# Side-chain choices in a minibinder against flagellar FliJ

A helical surface that mixes charged and nonpolar side chains poses a chemical problem: a binder must cover the nonpolar groups while leaving the charges paired or exposed to water. The target here, flagellar FliJ protein from Aurantimonadaceae, presents such a surface to a helical minibinder of 76 residues.

Target sequence: MNDADKRAKRMERVLKVQVQKRQIEEWTLTHLKQRHAEIDQADREILQSLDPSSELHGLFVDAKVKSLRRNDLARRDNLKAQAETEGRLREARRGEKGVEKRRDEARREAGSASEAKTLASNVDAFLARVPAPGGRR

Starting binder sequence: NSIEDLGPEEREEVKEENIKEVMKKMAEMREAADKYLEVLLTSGDGPEDEALADKLEDELNAAIKELKAAKAVVDQ

In silico complex, binder last:
Amino acid sequence: MNDADKRAKRMERVLKVQVQKRQIEEWTLTHLKQRHAEIDQADREILQSLDPSSELHGLFVDAKVKSLRRNDLARRDNLKAQAETEGRLREARRGEKGVEKRRDEARREAGSASEAKTLASNVDAFLARVPAPGGRR
Amino acid sequence: NSIEDLGPEEREEVKEENIKEVMKKMAEMREAADKYLEVLLTSGDGPEDEALADKLEDELNAAIKELKAAKAVVDQ
């Protein structure tokens, strides 16, 4: 196995790792977006439960306000985590594209080496059929 | 099944703990992948370099196996 083949195989291993890194960040971001939607839905349910015509309205308002404040904090933390994950995802995608390009270059180098070897073999075979000087046709 | 016997609050606590475990395993996999990638990109091809790369590959594969197990629990 020539050096170009070894480099191509090493780049395949690197690309596999880069794909796995991208997939981790994609799953994380999907999870964080789902959690964000759950927080927003919880807020909507709390706000819909605030009925000033209810005899029990005043008994639960403090708890509902406390829940809304807790949800605001959780949303802030979630958005920060989303931003951090989006940054890691951009880096992982950029790394993946860079390694893919290097893998494709290594594959072309291995293919070029194989074509050069085949051409050299064909030239050698042709020259073997050409008679020596003064030979017959 | 003991989980199915839990009340609604306890079931939510179990779900949260299982998700936290997935997030922990994802962080461990990320760290293992970064270490392995660094060695693949920077090391030579000597016996010591190959042994280190093989060790880090095994660690990454173990982390992937653990992550898959943790995700399977969440998906149930």
């Amino acid at each position: 196995m020539n050096d170009a083949d070894k480099r191509a195989k090493r780049m395949e291993r690197v690309l596999k790792v880069q794909v796995q890194k991208r997939q981790i960040e994609e799953w994380t971001l999907t999870h964080l977006k789902q959690r964000h939607a759950e927080i927003d839905q919880a807020d909507r349910e709390i706000l819909q439960s605030l009925d000033p015509s209810s005899e029990l309205h005043g008994l639960f308002v403090d708890a509902k306000v406390k829940s809304l404040r807790r949800n605001d904090l959780a949303r802030r933390d979630n958005l920060k985590a989303q931003a951090e994950t989006e940054g890691r995802l951009r880096e992982a995608r950029r790394g993946e594209k860079g390694v893919e390009k290097r893998r494709d270059e290594a594959r072309r180098e291995a293919g070029s080496a194989s074509e050069a070897k085949t051409l050299a073999s064909n030239v050698d075979a042709f020259l073997a059929r050409v008679p020596a000087p003064g030979g017959r046709r | 099944n003991s989980i199915e016997d839990l009340g609604p609050e306890e079931r939510e606590e179990v779900k949260e703990e299982n998700i936290k475990e997935v997030m922990k395993k994802m962080a461990e996999m990320r760290e293992a992948a970064d270490k392995y990638l660094e060695v693949l990109l920077t090391s030579g091809d000597g016996p010591e370099d190959e042994a280190l790369a093989d060790k880090l590959e095994d660690e990454l594969n173990a982390a992937i196996k653990e992550l898959k197990a943790a995700k399977a629990v969440v998906d149930q």

All structures and binding effects described here are computed, not measured in a laboratory. Each design is compared with the parent, the best design up to that point. Residues belong to the binder unless marked as the target's.

## Asp34→Tyr

With Asp34→Tyr, the modelled complex seems more loosely bound. Asp34, in helix 1, forms a salt bridge with target Lys21, which neutral tyrosine cannot do. Losing that charge pair is a plausible cause, although the variant's bound geometry is too uncertain to interpret. Asp34 stays.

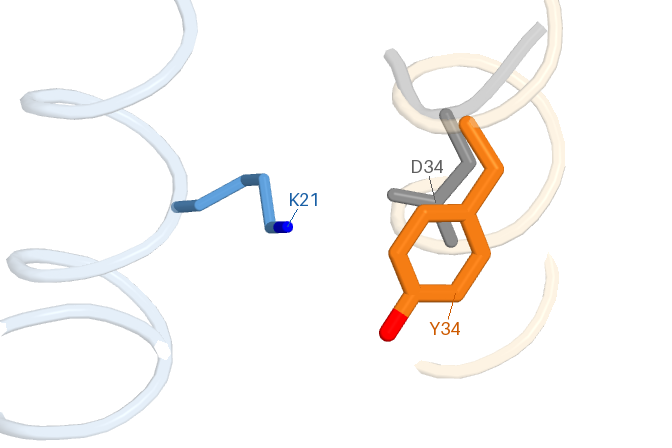
Asp34→Tyr beside target Lys21, with the old side chain in gray, the new one in orange and the target residue in blue. Dashes in these pictures mark polar contacts in a single prediction; a bond that most other predictions lack is treated as absent in the text.

## Lys71→Met

Given Lys71→Met, the model expects improved binding. Both side chains rest against target Trp27 from helix 2, but methionine is uncharged and probably suits the indole ring better here. The gain comes even though Ile19 loses contact with target His31. This design becomes the parent.

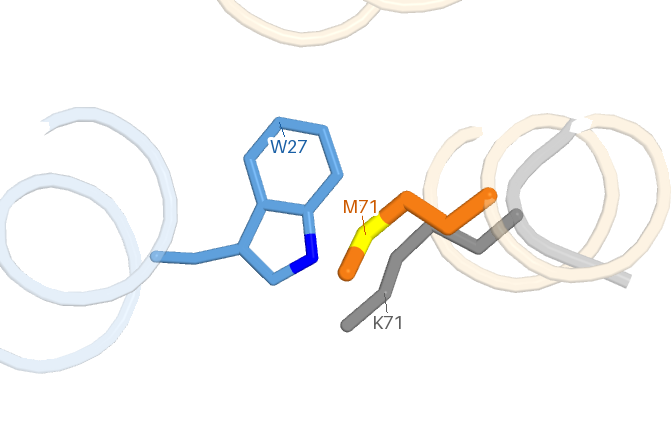
Lys71→Met beside target Trp27.

## Ser43→Gln

Of the parent and the Ser43→Gln variant, neither is predicted to be the better binder. Ser43, in the loop, makes a backbone hydrogen bond with target Arg10, whereas glutamine only grazes that residue. The bond appears dispensable, and the parent is kept.

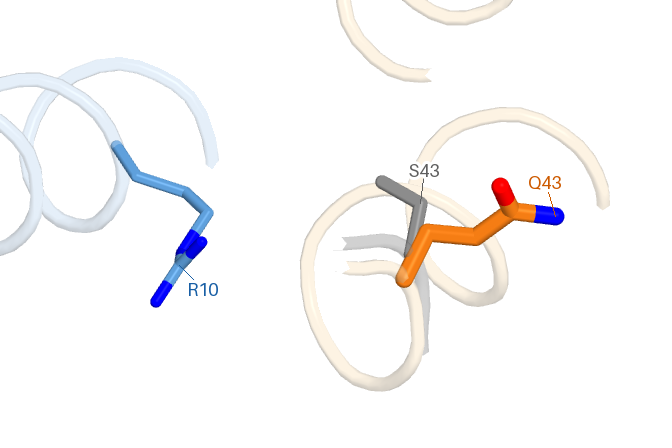
Ser43→Gln near target Arg10.

## Glu57→Asp

In simulations of the complex, the Glu57→Asp variant is predicted to bind about as favorably as the parent. Glu57, in helix 2, forms a salt bridge with target Arg13. Aspartate keeps the charge but is one methylene shorter and scarcely reaches the arginine, suggesting that this bridge adds little. Glu57 remains.

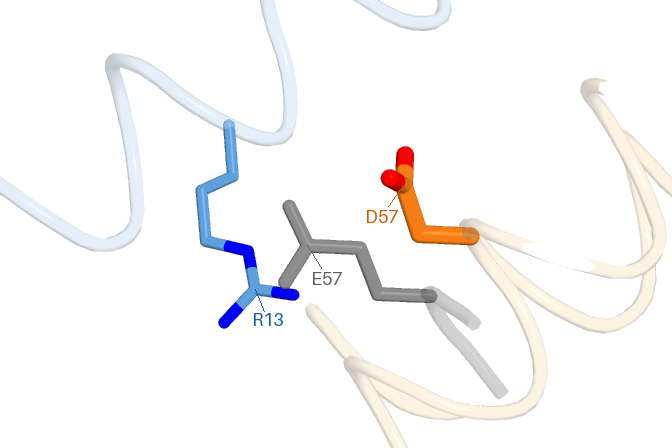
Glu57→Asp near target Arg13.

## Gly44→Glu

With Gly44→Glu, the computed complex seems about as tightly bound as before. The loop glycine's backbone hydrogen bond with target Arg10 gives way to a glancing contact. The added carboxylate forms no steady salt bridge, and the mutation is not carried forward.

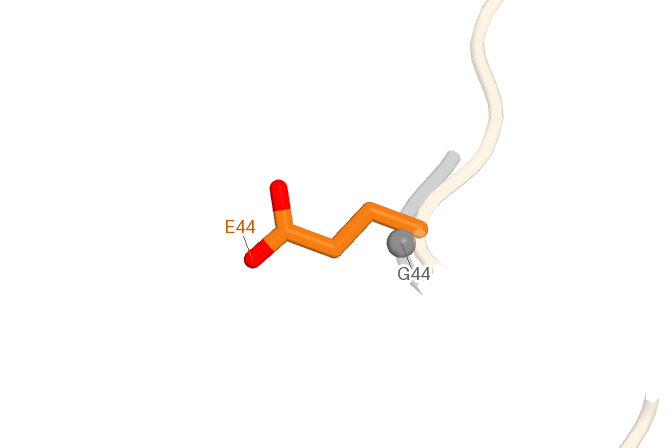
Gly44→Glu, with no target residue close enough to be drawn.

## Glu57→Lys

Given Glu57→Lys, the model expects essentially unaltered binding. Reversing the charge removes the bridge to target Arg13 and leaves lysine without a lasting partner. Met29 also loses target Gln20, and Tyr36 its hydrogen bond to target Arg13, while Lys15 and Met23 gain contacts with target Arg35 and Thr28, respectively. Position 57 thus appears tolerant of changes in both length and charge. The parent stands.

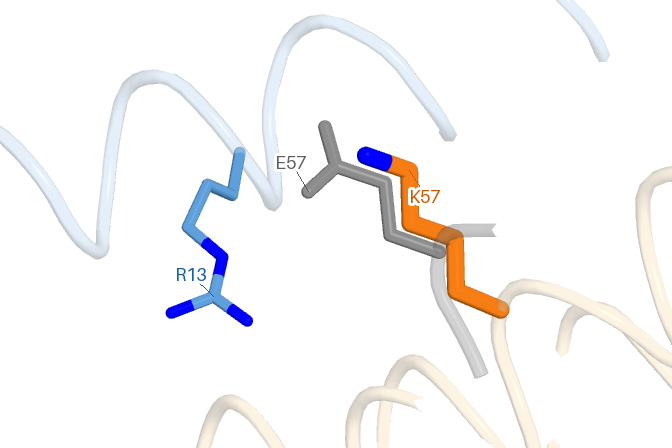
Glu57→Lys near target Arg13.

## Leu40→Tyr

Between the parent and the Leu40→Tyr variant, the better predicted binder is the parent, by a wide margin. Leu40, late in helix 1, lies against target Arg13 and Val14 and makes a backbone hydrogen bond with target Arg10. Tyrosine still touches these residues but hydrogen-bonds to target Arg13 instead.

Meanwhile, Tyr36 loses its own bond to that arginine, Leu41 leaves target Val14, and Met29 leaves target Gln20. The bulky ring probably disturbs the surrounding fit by more than its new bond repays. Leu40 is retained.

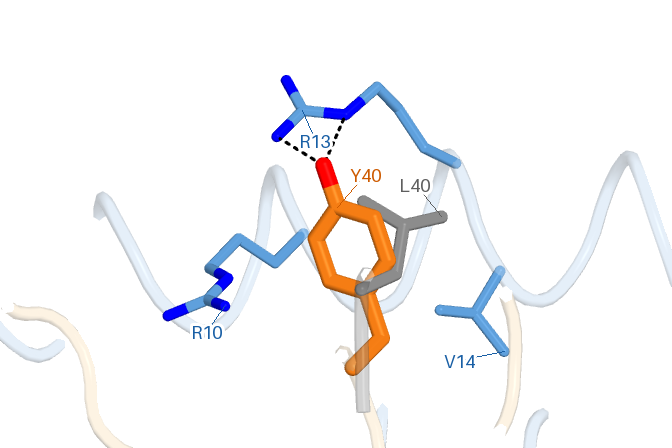
Leu40→Tyr among target Arg10, Arg13 and Val14.

## Ala33→Trp

In simulations, the Ala33→Trp variant is predicted to bind less favorably than the parent. Ala33, in helix 1, sits against target Lys21, whereas tryptophan meets target Val17 and Gln18. Glu9 gains contact with target Arg70, but the bridge from Asp34 to target Lys21 breaks, Leu37 loses target Val17, and Met29 loses target Gln20. The indole seems too large for this closely fitted position, so alanine stays.

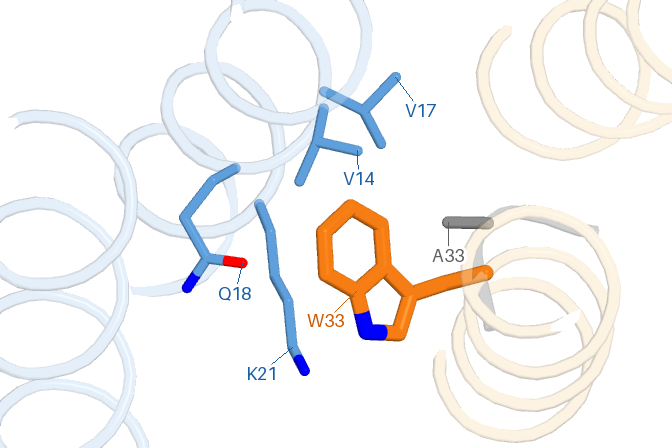
Ala33→Trp among target Val14, Val17, Gln18 and Lys21.

## Thr42→Ser

With Thr42→Ser, the predicted complex seems about as tightly bound as the parent's. Neither side chain, at the end of helix 1, engages the target steadily. Met26 loses target Ile24 and Met29 loses target Gln20, at no evident cost. The parent is unchanged.

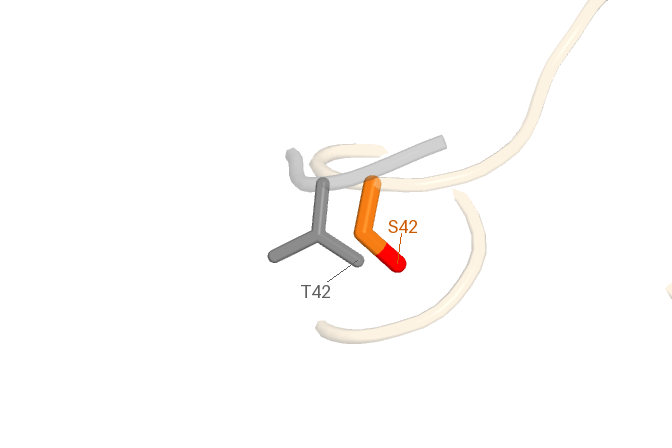
Thr42→Ser, with no target residue near enough to be shown.

## Leu60→Val

Given Leu60→Val, the model expects diminished binding. Leu60 reaches from helix 2 to target Val17, while valine only brushes target Gln20. Met29 and Leu41 also lose their respective contacts with target Gln20 and Val14. Valine is nonpolar too, but its shorter, β-branched side chain probably cannot span the gap. Leu60 is kept.

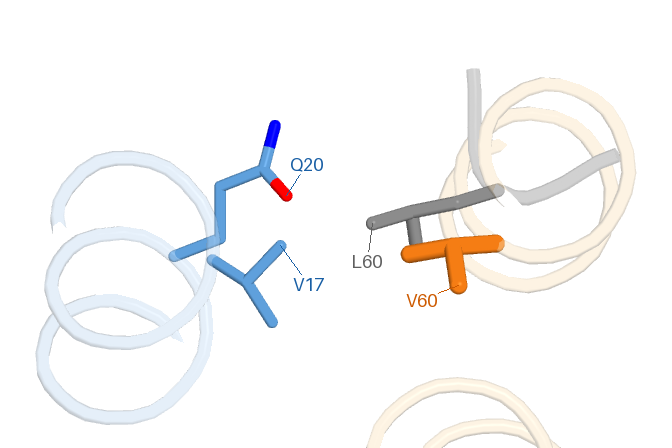
Leu60→Val near target Val17 and Gln20.

## Leu40→Trp

Of the parent and the Leu40→Trp variant, the parent is predicted to bind better. Tryptophan touches target Arg10 and Val14, but the backbone hydrogen bonds from positions 40 and 44 to target Arg10 disappear. As with tyrosine, Tyr36 loses its bond to target Arg13 and Leu41 loses target Val14. The shared pattern suggests that large aromatic rings crowd this site, and leucine again stays.

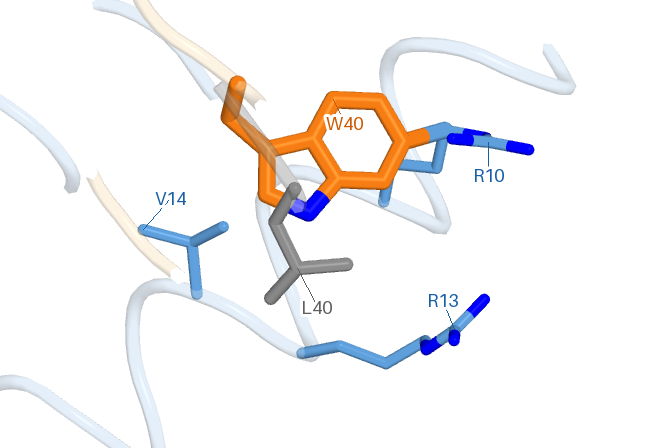
Leu40→Trp among target Arg10, Arg13 and Val14.

## Met29→Ala

In simulations of the complex, the Met29→Ala variant is predicted to bind far more favorably than the parent. Met29, in helix 1, contacts target Gln20 and Ile24, and alanine keeps only the latter. Target Gln20 now meets Leu60 and hydrogen-bonds with Asn61, while Val22 reaches target His31. In exchange, Met26 loses target Ile24, and Leu37 loses target Val14 and Val17.

A reasonable inference is that methionine obstructs the approach of helix 2 to target Gln20, and that a methyl group leaves the necessary room. This design, carrying Met71 and Ala29, becomes the parent.

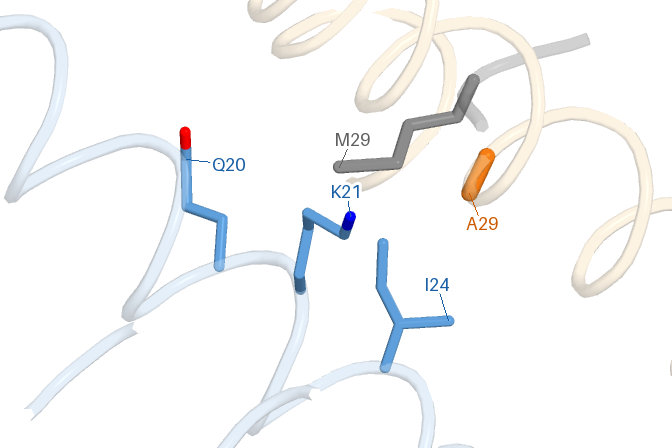
Met29→Ala near target Gln20, Lys21 and Ile24.

## Leu60→Gln

With Leu60→Gln, the modelled complex seems about as tightly bound. In this parent Leu60 lies against target Gln20, and glutamine does likewise. Leu37 regains target Val17, while Glu57 loses a salt bridge to target Lys16 and Asn61 its bond to target Gln20. Reach may matter more here than nonpolar character, although valine was tested in a different parent. Leu60 remains.

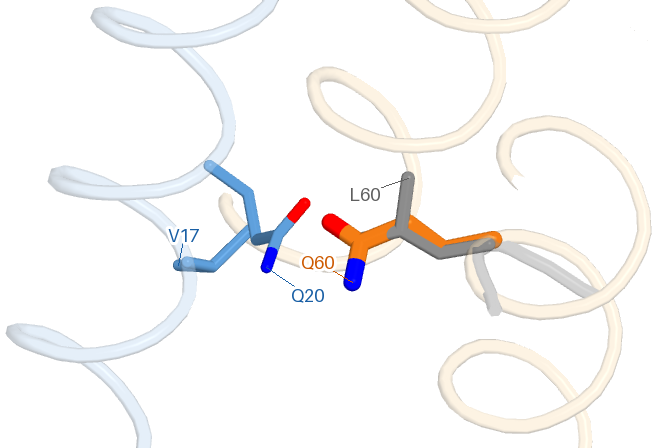
Leu60→Gln near target Val17 and Gln20.

## Ile64→Val

Given Ile64→Val, the model expects little change in binding. Ile64, in helix 2, touches target Gln20, Ile24 and Trp27, and the smaller valine keeps only the tryptophan. That remaining contact may be sufficient. The parent is retained.

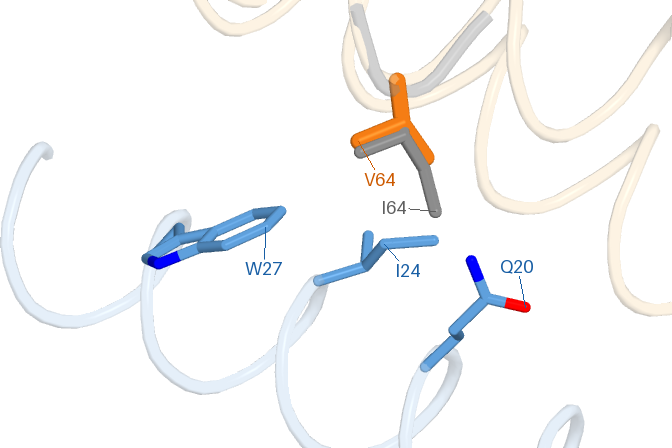
Ile64→Val near target Gln20, Ile24 and Trp27.

## Met23→Leu

Of the parent and the Met23→Leu variant, the better predicted binder is the variant. Both side chains meet target Leu32 from helix 1. Earlier in that helix, Glu12 gains a salt bridge with target Arg35 and a contact with target Ala42, and Lys15 reaches target Glu38. Against this, Arg30 loses its bridge to target Glu25, Val22 leaves target His31, and Leu60 leaves target Gln20.

The branched, less flexible leucine may seat the start of the helix more favorably, though the contacts alone do not explain the net gain. The mutation is carried forward.

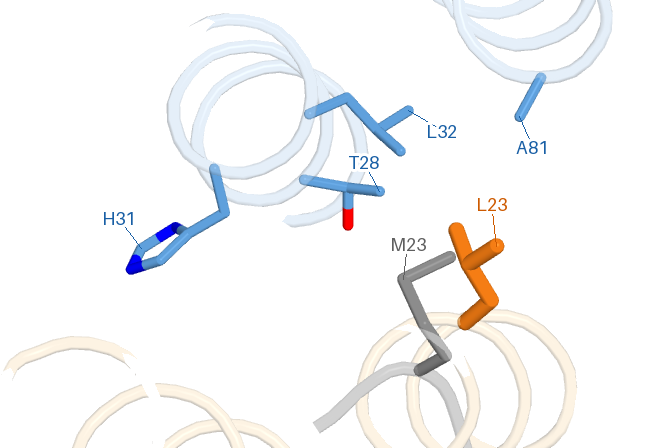
Met23→Leu among target Thr28, His31, Leu32 and Ala81.

## Glu9→Phe

In simulations, the Glu9→Phe variant is predicted to bind about as favorably as the parent. Glu9, early in helix 1, forms a salt bridge with target Arg70. Phenylalanine instead lies against target Ser67 and Arg70, with a backbone hydrogen bond to the latter. The exchange appears even, and Glu9 stays.

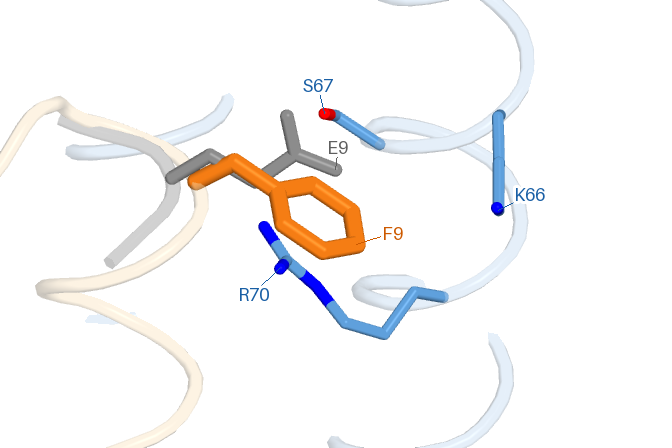
Glu9→Phe near target Lys66, Ser67 and Arg70.

## Met23→Leu + Met29→Ala + Lys71→Met

The best design overall combines Met23→Leu + Met29→Ala + Lys71→Met. It is predicted to bind far better than the starting binder, and its interface is modelled with confidence.

Final binder sequence: NSIEDLGPEEREEVKEENIKEVLKKMAEAREAADKYLEVLLTSGDGPEDEALADKLEDELNAAIKELKAAMAVVDQ

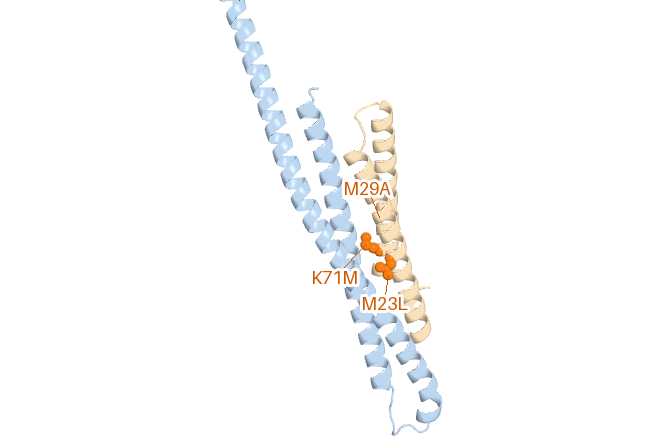
The whole final complex, with the target in pale blue, the binder in pale orange and the side chains that differ from the start as orange spheres.

## What this target wants from a binder

The predictions favor nonpolar side chains sized to the space available. These are alanine at 29 against target Ile24, leucine at 23 against target Leu32, and methionine at 71 against target Trp27 and His31. Toward the loop, they favor a small residue at 33 and aspartate at 34 beside target Lys21, and leucine at 40 against target Arg13 and Val14. Position 60 appears to need the reach of leucine or glutamine.

Acidic binder residues pair with target Arg10, Arg13, Arg35 and Arg70 around this core, but not every contact is essential: positions 9, 42, 43, 44, 57 and 64 tolerate the mutations tested. The predictions argue against large aromatic rings at 33, 34 and 40, methionine at 29, valine at 60 and lysine at 71.